# Reading substitutions in a minibinder against CsgE

The starting design is a 90-residue minibinder with no reliably modelled position on its target, CsgE, a curli assembly and transport component from a Deltaproteobacteria bacterium. All structures here are computed, and every verdict on binding is a prediction from a modelled interface, not a measurement.

Target sequence: MKLLGFFLGIFVSLNCLPQELSRLLLDQTKTRLGREFYETFSSLWEFPPGSEFNITVSELTDPRTGTQIYIYVDDTLVYGTLLRPRGEELGEKAEEAIERVLRYLLLKQEEEKALGHTFL

Starting design: MSSRSSRIRFPVFVDGKARRLSLPDSLVGLRQNLMLPFRSAPSPEQARELADEVKKALEERGFDVKSRVELKVRRGRPRYVLRFEVKKRQ

Predicted structure:
Amino acid sequence: MKLLGFFLGIFVSLNCLPQELSRLLLDQTKTRLGREFYETFSSLWEFPPGSEFNITVSELTDPRTGTQIYIYVDDTLVYGTLLRPRGEELGEKAEEAIERVLRYLLLKQEEEKALGHTFL
Amino acid sequence: MSSRSSRIRFPVFVDGKARRLSLPDSLVGLRQNLMLPFRSAPSPEQARELADEVKKALEERGFDVKSRVELKVRRGRPRYVLRFEVKKRQ
């Protein structure tokens, strides 16, 4: 059955979808100040056991506003800040970012439990 | 609400398993550094294979890519960090 073999090949490909690579910390900073923030954040951050998400640290630098840092959990923005030019508060901002990410993950986990319990 | 735009996704092999790497589309077409820290205890070969696959996937999309594998030790544990410099070719 050549048509059956063709459809089986398609189904096998769909059923073998690759699992997304997780626990990646992506550095998309562009300036020295942004990279210094990334290094500070990276030094403090540890993925919880069993994590299946990635974090992206991105930067938007604008002459009017300065260096802005944005942190994404996968595709969701969870933290944003404006860095001071001297960079003396990077540790505090990195800890604030970590707290925001952890709070987001907790809220997301609770929402997923509520949905599962409500309809199962 | 997430407001990130499109992403590019491509398969890579990690630990002999097909995995999917998802990168923001804003990364593509600009010169940027990508650092992809591995979870603990990969082999040097696994780290290099991933770096090569990411480089190849980006080159197929018209970018010049330089890659490095760096070993960092944190709290006595070795961790590999993949570093990429991505430039638009033309």
């Amino acid at each position: 059955m050549k048509l059956l073999g063709f459809f089986l090949g398609i189904f096998v490909s769909l059923n073998c979808l690759p699992q997304e690579l997780s626990r990646l910390l992506l550095d998309q900073t562009k300036t020295r100040l942004g990279r210094e923030f990334y290094e500070t954040f990276s030094s403090l951050w540890e993925f919880p056991p069993g994590s299946e998400f990635n974090i992206t640290v991105s930067e938007l630098t604008d002459p009017r506003t300065g260096t802005q840092i944005y942190i994404y959990v996968d595709d969701t923005l969870v933290y944003g800040t404006l860095l001071r030019p001297r960079g003396e508060e990077l540790g505090e901002k990195a800890e604030e970012a970590i707290e925001r990410v952890l709070r987001y993950l907790l809220l997301k986990q609770e929402e997923e439990k509520a949905l599962g319990h409500t309809f199962l | 609400m997430s407001s990130r735009s499109s992403r590019i996704r491509f398969p890579v092999f990690v630990d002999g398993k097909a995995r999917r790497l998802s990168l923001p589309d804003s990364l593509v077409g600009l010169r940027q550094n990508l650092m992809l820290p591995f979870r603990s205890a990969p082999s040097p070969e696994q780290a290099r294979e991933l770096a090569d696959e990411v480089k190849k996937a980006l080159e197929e999309r018209g970018f010049d890519v330089k890659s490095r594998v760096e070993l960092k030790v944190r709290r006595g544990r070795p961790r590999y960090v993949l570093r990429f410099e991505v430039k638009k070719r033309q």

Each mutant is made from, and compared with, the best design so far.

## A18V, R19N and L34H

What follows from A18V and R19N in the binder's second strand, with L34H in its third?

Prediction: The mutant is a poorer predicted binder. Neither it nor the starting design settles convincingly on the target, so contacts cannot explain the difference.

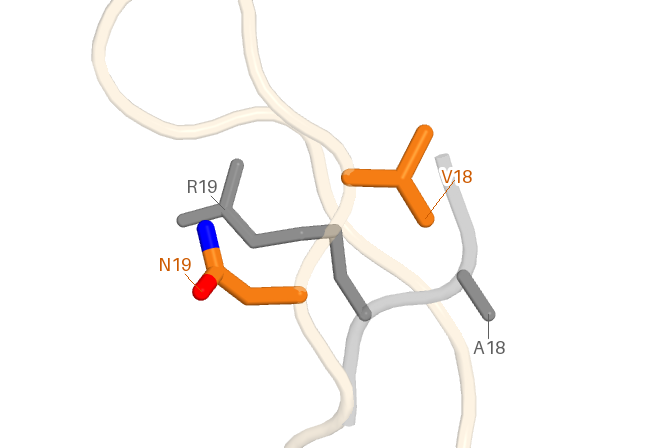
R19N and A18V, with no target residue near enough to draw; in all close-ups, old side chains are gray, new ones orange and target residues blue. Only one of the repeated predictions is pictured each time, with dashes for its possible hydrogen bonds; the text goes by what most predictions agree on, which may be fewer bonds.

## S22K, M35Y and R75H

How does the design fare with strand substitutions S22K and M35Y, plus R75H in a loop?

Prediction: The combination is predicted to weaken binding. The placement is still too uncertain to suggest a reason, and the starting design is kept.

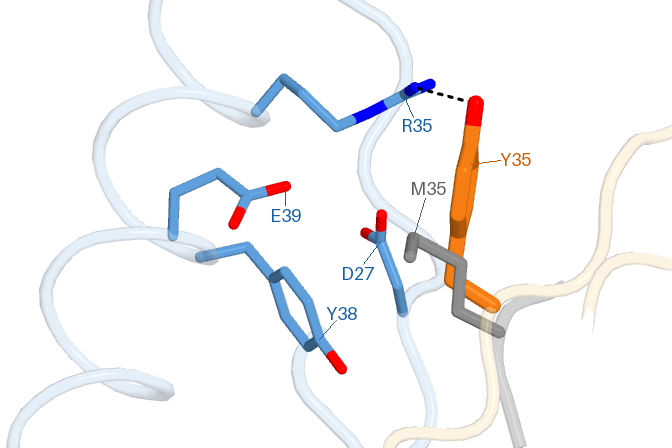
M35Y with target Asp27, Arg35, Tyr38 and Glu39.

## R4M, L27F and P37F

What happens with hydrophobic loop substitutions R4M, L27F and P37F?

Prediction: The modelled interface improves greatly, and this mutant becomes the best design so far. The binder now has a defined position. Its Phe37 lies against target Leu25, Trp45 and Phe47 and hydrogen-bonds through its backbone to target Arg23. Binder Met4 rests on target Tyr72, while Phe27 makes no consistent contact.

Phenylalanine offers a broad nonpolar face and the backbone NH that proline lacks, both plausibly useful here. The three substitutions arrive together, however, so they share the credit.

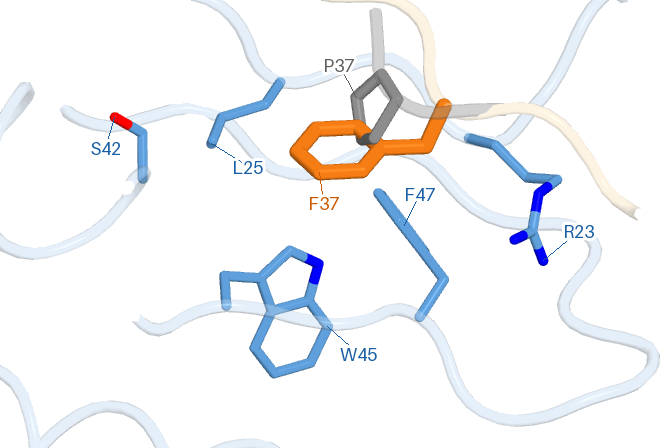
P37F with target Arg23, Leu25, Ser42, Trp45 and Phe47.

## V28D and F38Y

What do the more polar loop residues of V28D and F38Y do?

Prediction: They are predicted to weaken binding sharply and are dropped. Binder position 28 stays clear of the target, but Tyr38 loses the backbone hydrogen bond that Phe38 makes to target Arg23. Neighboring Arg39 loses its links to target Ser22 and Glu52, and Asn33 its packing against target Asp27. Although binder Arg74 gains a hydrogen bond, the loop around position 38 appears to have shifted unfavorably.

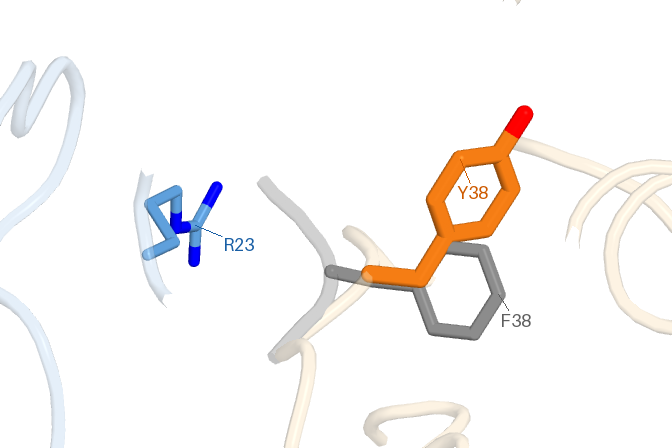
F38Y with target Arg23.

## F37N

What is the effect of F37N alone, in the loop after the binder's third strand?

Prediction: This is a far poorer predicted binder. The defined placement disappears once Phe37 no longer covers target Leu25, Trp45 and Phe47. Asparagine still has a backbone NH available for target Arg23, so the missing hydrophobic ring is the likely cause. Phe37 stays.

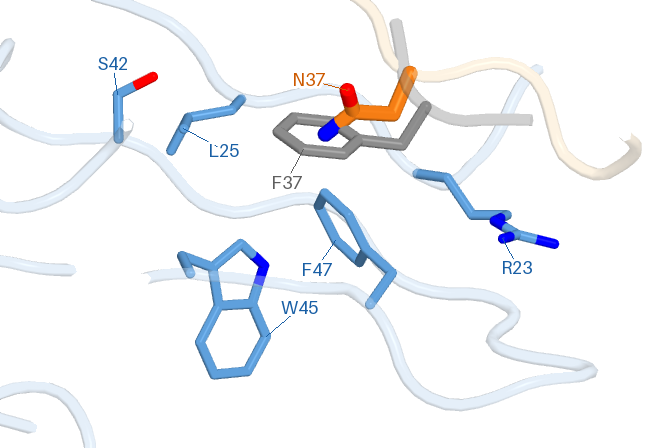
F37N with target Arg23, Leu25, Ser42, Trp45 and Phe47.

## P24T and N33Y

How do P24T in the second strand and N33Y in the third affect the complex?

Prediction: The modelled interface deteriorates severely, so neither is kept. Binder Pro24 normally sits against target Leu26 and Gln28, while Asn33 pairs with the backbone of target Asp27 and adds a side-chain hydrogen bond. The mutant has no dependable placement. Tyrosine may crowd the strand pairing, or threonine may reshape the binder where proline restrains it.

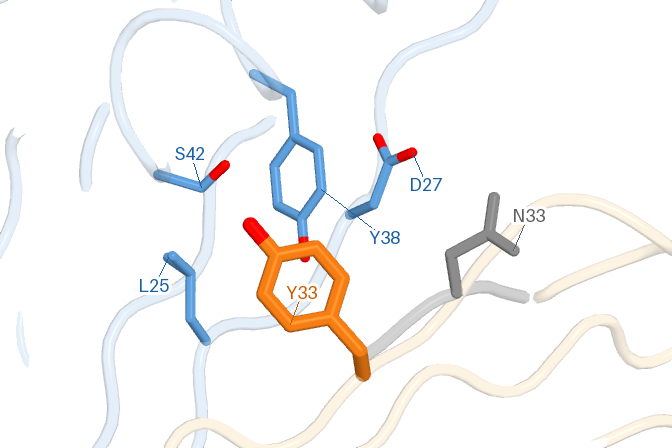
N33Y with target Leu25, Asp27, Tyr38 and Ser42.

## M4F, R20W and F37Q

What comes of M4F and F37Q in loops, together with R20W in the second strand?

Prediction: Binding is predicted to weaken greatly, and the set is discarded. The model can no longer position the binder. Previously, binder Met4 meets target Tyr72, and Arg20 forms a salt bridge with target Glu20 while pairing with the backbone of Gln19 and Leu21. Tryptophan cannot supply that charge. A polar amide at position 37 also echoes F37N and might suffice to explain the result.

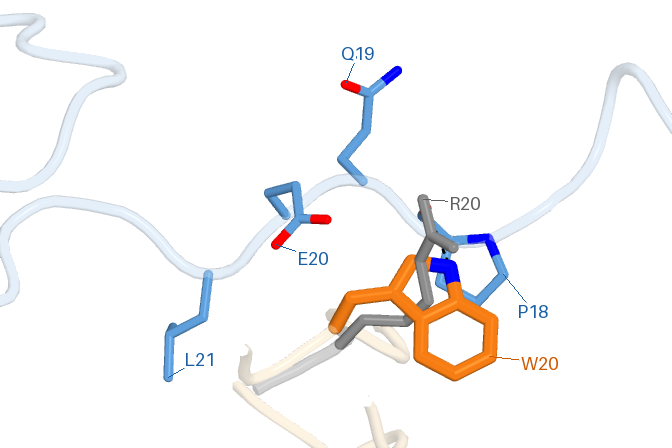
R20W with target Pro18, Gln19, Glu20 and Leu21.

## V28A, N33S and L34A

Where do the smaller side chains of V28A, N33S and L34A leave the design?

Prediction: The mutant is a poorer predicted binder and is set aside. Binder Ser33 keeps the hydrogen bonds to target Asp27 but loses asparagine's packing. Ala34 still reaches target Leu26, and position 28 remains out of contact. Elsewhere, binder Lys72 lets go of target Ser42 and Ser43. The strand pairing survives, so a looser fit may account for the decline.

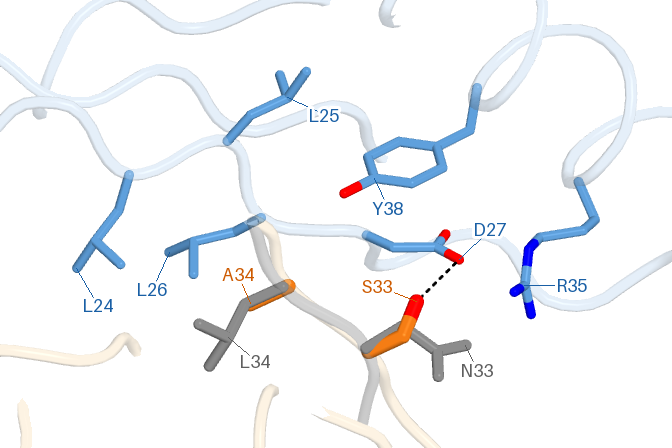
N33S and L34A with target Leu24, Leu25, Leu26, Asp27, Arg35 and Tyr38.

## S22W, L34P and R75G

What results from S22W and L34P in strands, with R75G in a loop?

Prediction: The modelled interface deteriorates drastically, leaving the best design so far unchanged. Beforehand, binder Ser22 only grazes target Glu20, Leu34 lies against target Leu26, and Arg75 has no regular partner. Afterwards, the binder's position is unresolved. Proline could distort the strand that pairs with the target, though the bulky tryptophan or flexible glycine may also contribute.

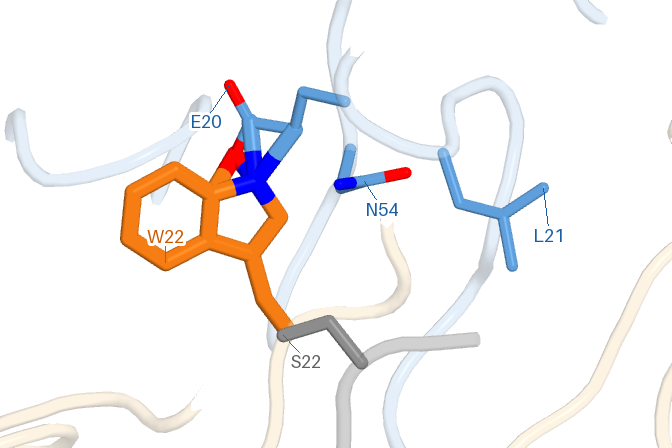
S22W with target Glu20, Leu21 and Asn54.

## S2P and S43T

How does the binder respond to loop substitutions S2P and S43T?

Prediction: The pair is predicted to strengthen binding, and both are carried forward. Binder Ser2 has no lasting contact, whereas Pro2 rests on target Tyr70 and its backbone hydrogen-bonds to target Tyr72. Proline rings often stack well against aromatics, which may help here. Thr43, like the serine it replaces, stays off the target, but an indirect contribution is possible. Binder Met35 also gains contact with target Tyr38, while Lys72 loses contact with target Ser43.

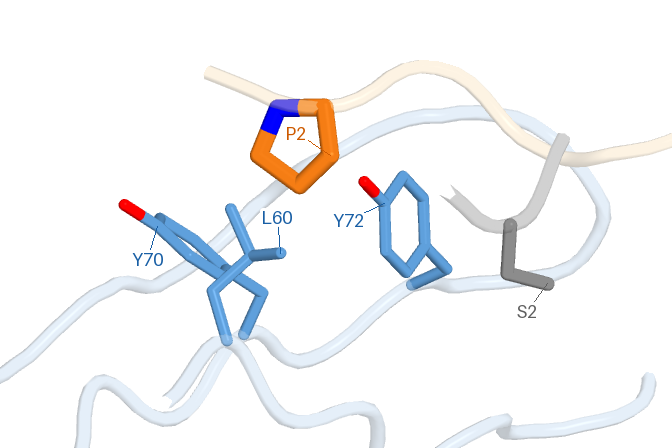
S2P with target Leu60, Tyr70 and Tyr72.

## M1G, L36A and R83H

What is the effect of M1G at the N-terminus, with L36A and R83H in strands?

Prediction: This mutant is a much poorer predicted binder and is not retained. Binder Gly1 only brushes target Leu77, against which Met1 sits, and Ala36 gives up leucine's contact with target Leu24. His83 escapes the like charge of target Arg35 but forfeits the salt bridge to Glu39. Binder Phe37 also loses its hydrogen bonds to target Arg23, suggesting that shrinking its neighbor loosens the strand's end. Contacts gained elsewhere do not appear to compensate.

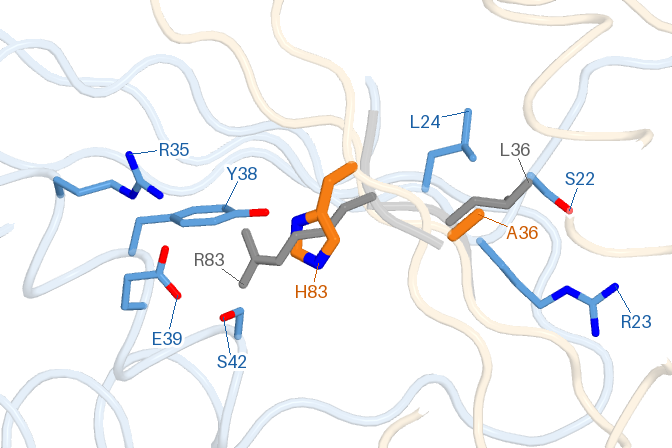
L36A and R83H with target Ser22, Arg23, Leu24, Arg35, Tyr38, Glu39 and Ser42.

## L21I

What does L21I, a change of shape in the second strand, do on its own?

Prediction: The modelled interface improves, making this the best design so far. The binder's leucine only skims target Leu21 and Leu24, but isoleucine fits against target Leu21. Binder Arg20 gains contact with target Pro18, and Gln32 gains hydrogen bonds to target Asp27 and Gln28. Isoleucine's branching near the backbone favors strands and may seat this region more closely.

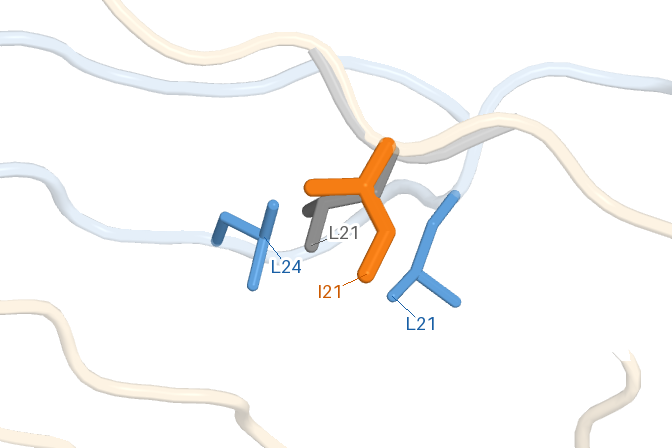
L21I with target Leu21 and Leu24.

## R19A and R39P

How does the design fare with R19A in the second strand and R39P in a loop?

Prediction: Predicted binding weakens greatly, and both arginines stay. Binder Arg19 lies along target Gln19, while Arg39 hydrogen-bonds to target Ser22, leans on Arg23 and forms a salt bridge with Glu52. Without them, no reliable placement emerges. Proline removes a charge and constrains the loop holding binder Phe37, a plausible but unisolated cause.

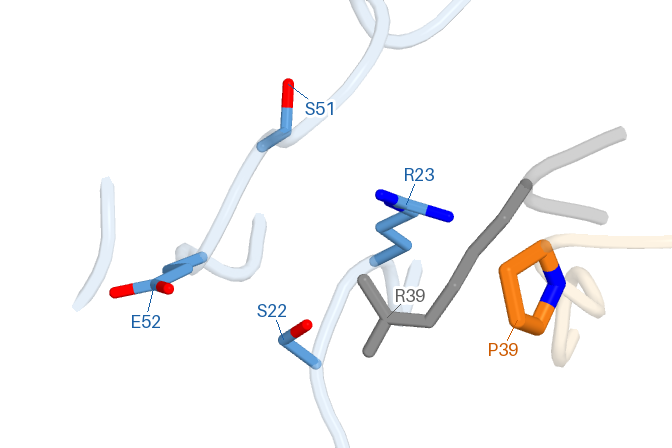
R39P with target Ser22, Arg23, Ser51 and Glu52.

## M35Q

What happens when M35Q puts an amide on the third strand?

Prediction: The result is a far poorer predicted binder, so Met35 remains. Methionine fits against target Leu25 and the helix residues Tyr38 and Ser42. Glutamine keeps the backbone pairing with Leu25 and hydrogen-bonds to Tyr38, but loses that packing. Binder Arg7 and Val28 also lose contacts, while Ser26 gains one. A new hydrogen bond seems a poor exchange for nonpolar burial here.

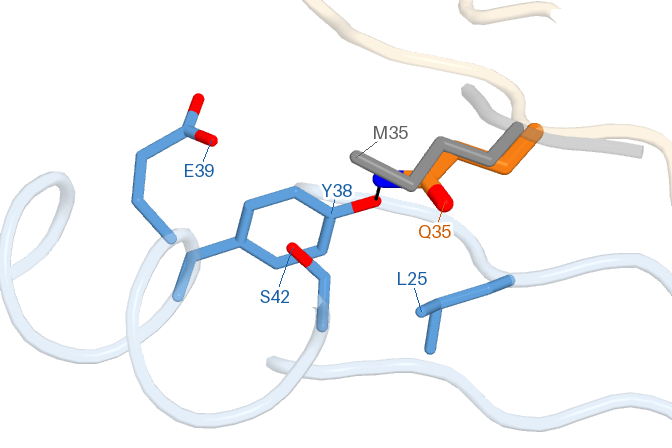
M35Q with target Leu25, Tyr38, Glu39 and Ser42.

## P2S, F37Y and R39K

What follows from the loop substitutions P2S, F37Y and R39K?

Prediction: The modelled interface deteriorates sharply, and none is adopted. Binder Ser2 abandons target Tyr70 and Tyr72, and Met4 also leaves Tyr72. Tyr37 retains target Leu25, Phe47 and the backbone pairing with Arg23, but loses Trp45 and its other hydrogen bond to Arg23. Lys39 keeps arginine's charge, yet loses the links to target Ser22 and Glu52. Similar chemistry apparently does not ensure a similar fit, though the costs cannot be separated.

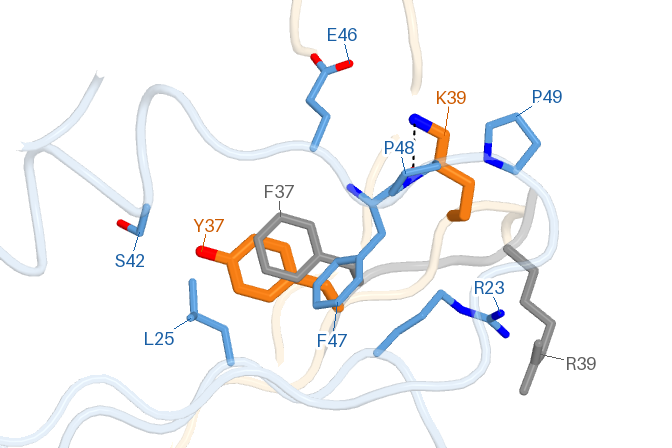
F37Y and R39K with target Arg23, Leu25, Ser42, Glu46, Phe47, Pro48 and Pro49.

## F13V and M35Q

How does M35Q fare alongside F13V in the first strand?

Prediction: The pair is predicted to weaken binding, though less than M35Q alone, and is not kept. Binder position 13 stays off the target. Gln35 now hydrogen-bonds to target Tyr38 and Ser42 and rests against Tyr38, but still lacks methionine's packing with Leu25. Binder Arg7 again loses its hydrogen bond to target Thr56. Val13 may allow the binder to adjust, but contacts do not show how.

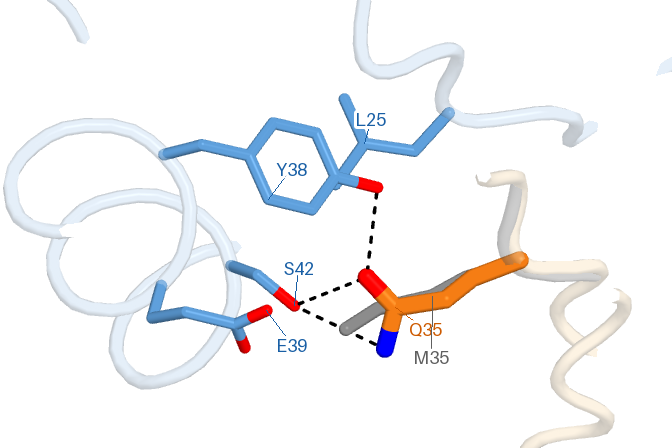
M35Q, in the mutant also carrying F13V, with target Leu25, Tyr38, Glu39 and Ser42.

## What the predictions favor for CsgE

The best design overall carries S2P, R4M, L21I, L27F, P37F and S43T. It is a far better predicted binder than the start, with a confidently modelled interface.

Final design: MPSMSSRIRFPVFVDGKARRISLPDSFVGLRQNLMLFFRSAPTPEQARELADEVKKALEERGFDVKSRVELKVRRGRPRYVLRFEVKKRQ

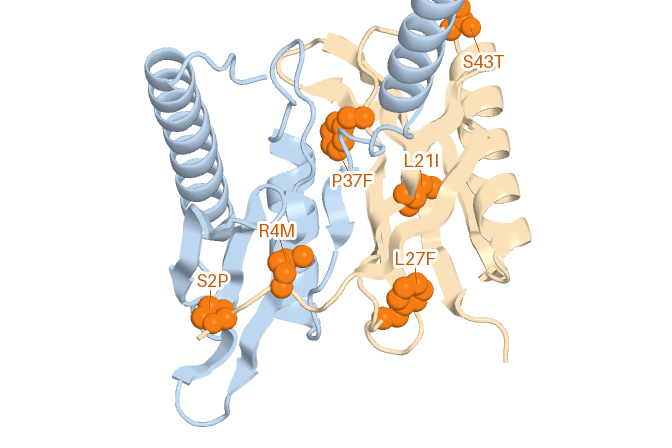
The final complex, with the target pale blue, the binder pale orange and side chains that differ from the start as orange spheres.

The predictions favor pairing backbones with target Arg23 to Asp27 through binder positions 33 to 37, supported by nonpolar side chains. Single substitutions give the clearest evidence: Phe37 for the patch of target Leu25, Trp45 and Phe47, Met35 between target Leu25 and Tyr38, and Ile21 against target Leu21.

Evidence from combined substitutions also favors Asn33 at target Asp27, leucines at 34 and 36 over target Leu24 and Leu26, and Pro2 and Met4 beside target Tyr70 and Tyr72. Around this core, binder Arg20 pairs with the backbone of target Gln19 and Leu21, while Arg39 and Arg83 form salt bridges with target Glu52 and Glu39.

The models argue against polar amides at binder positions 35 and 37. More tentatively, they disfavor shrinking the third strand's side chains, putting proline at 34 or 39, and replacing Phe37 or Phe38 with tyrosine.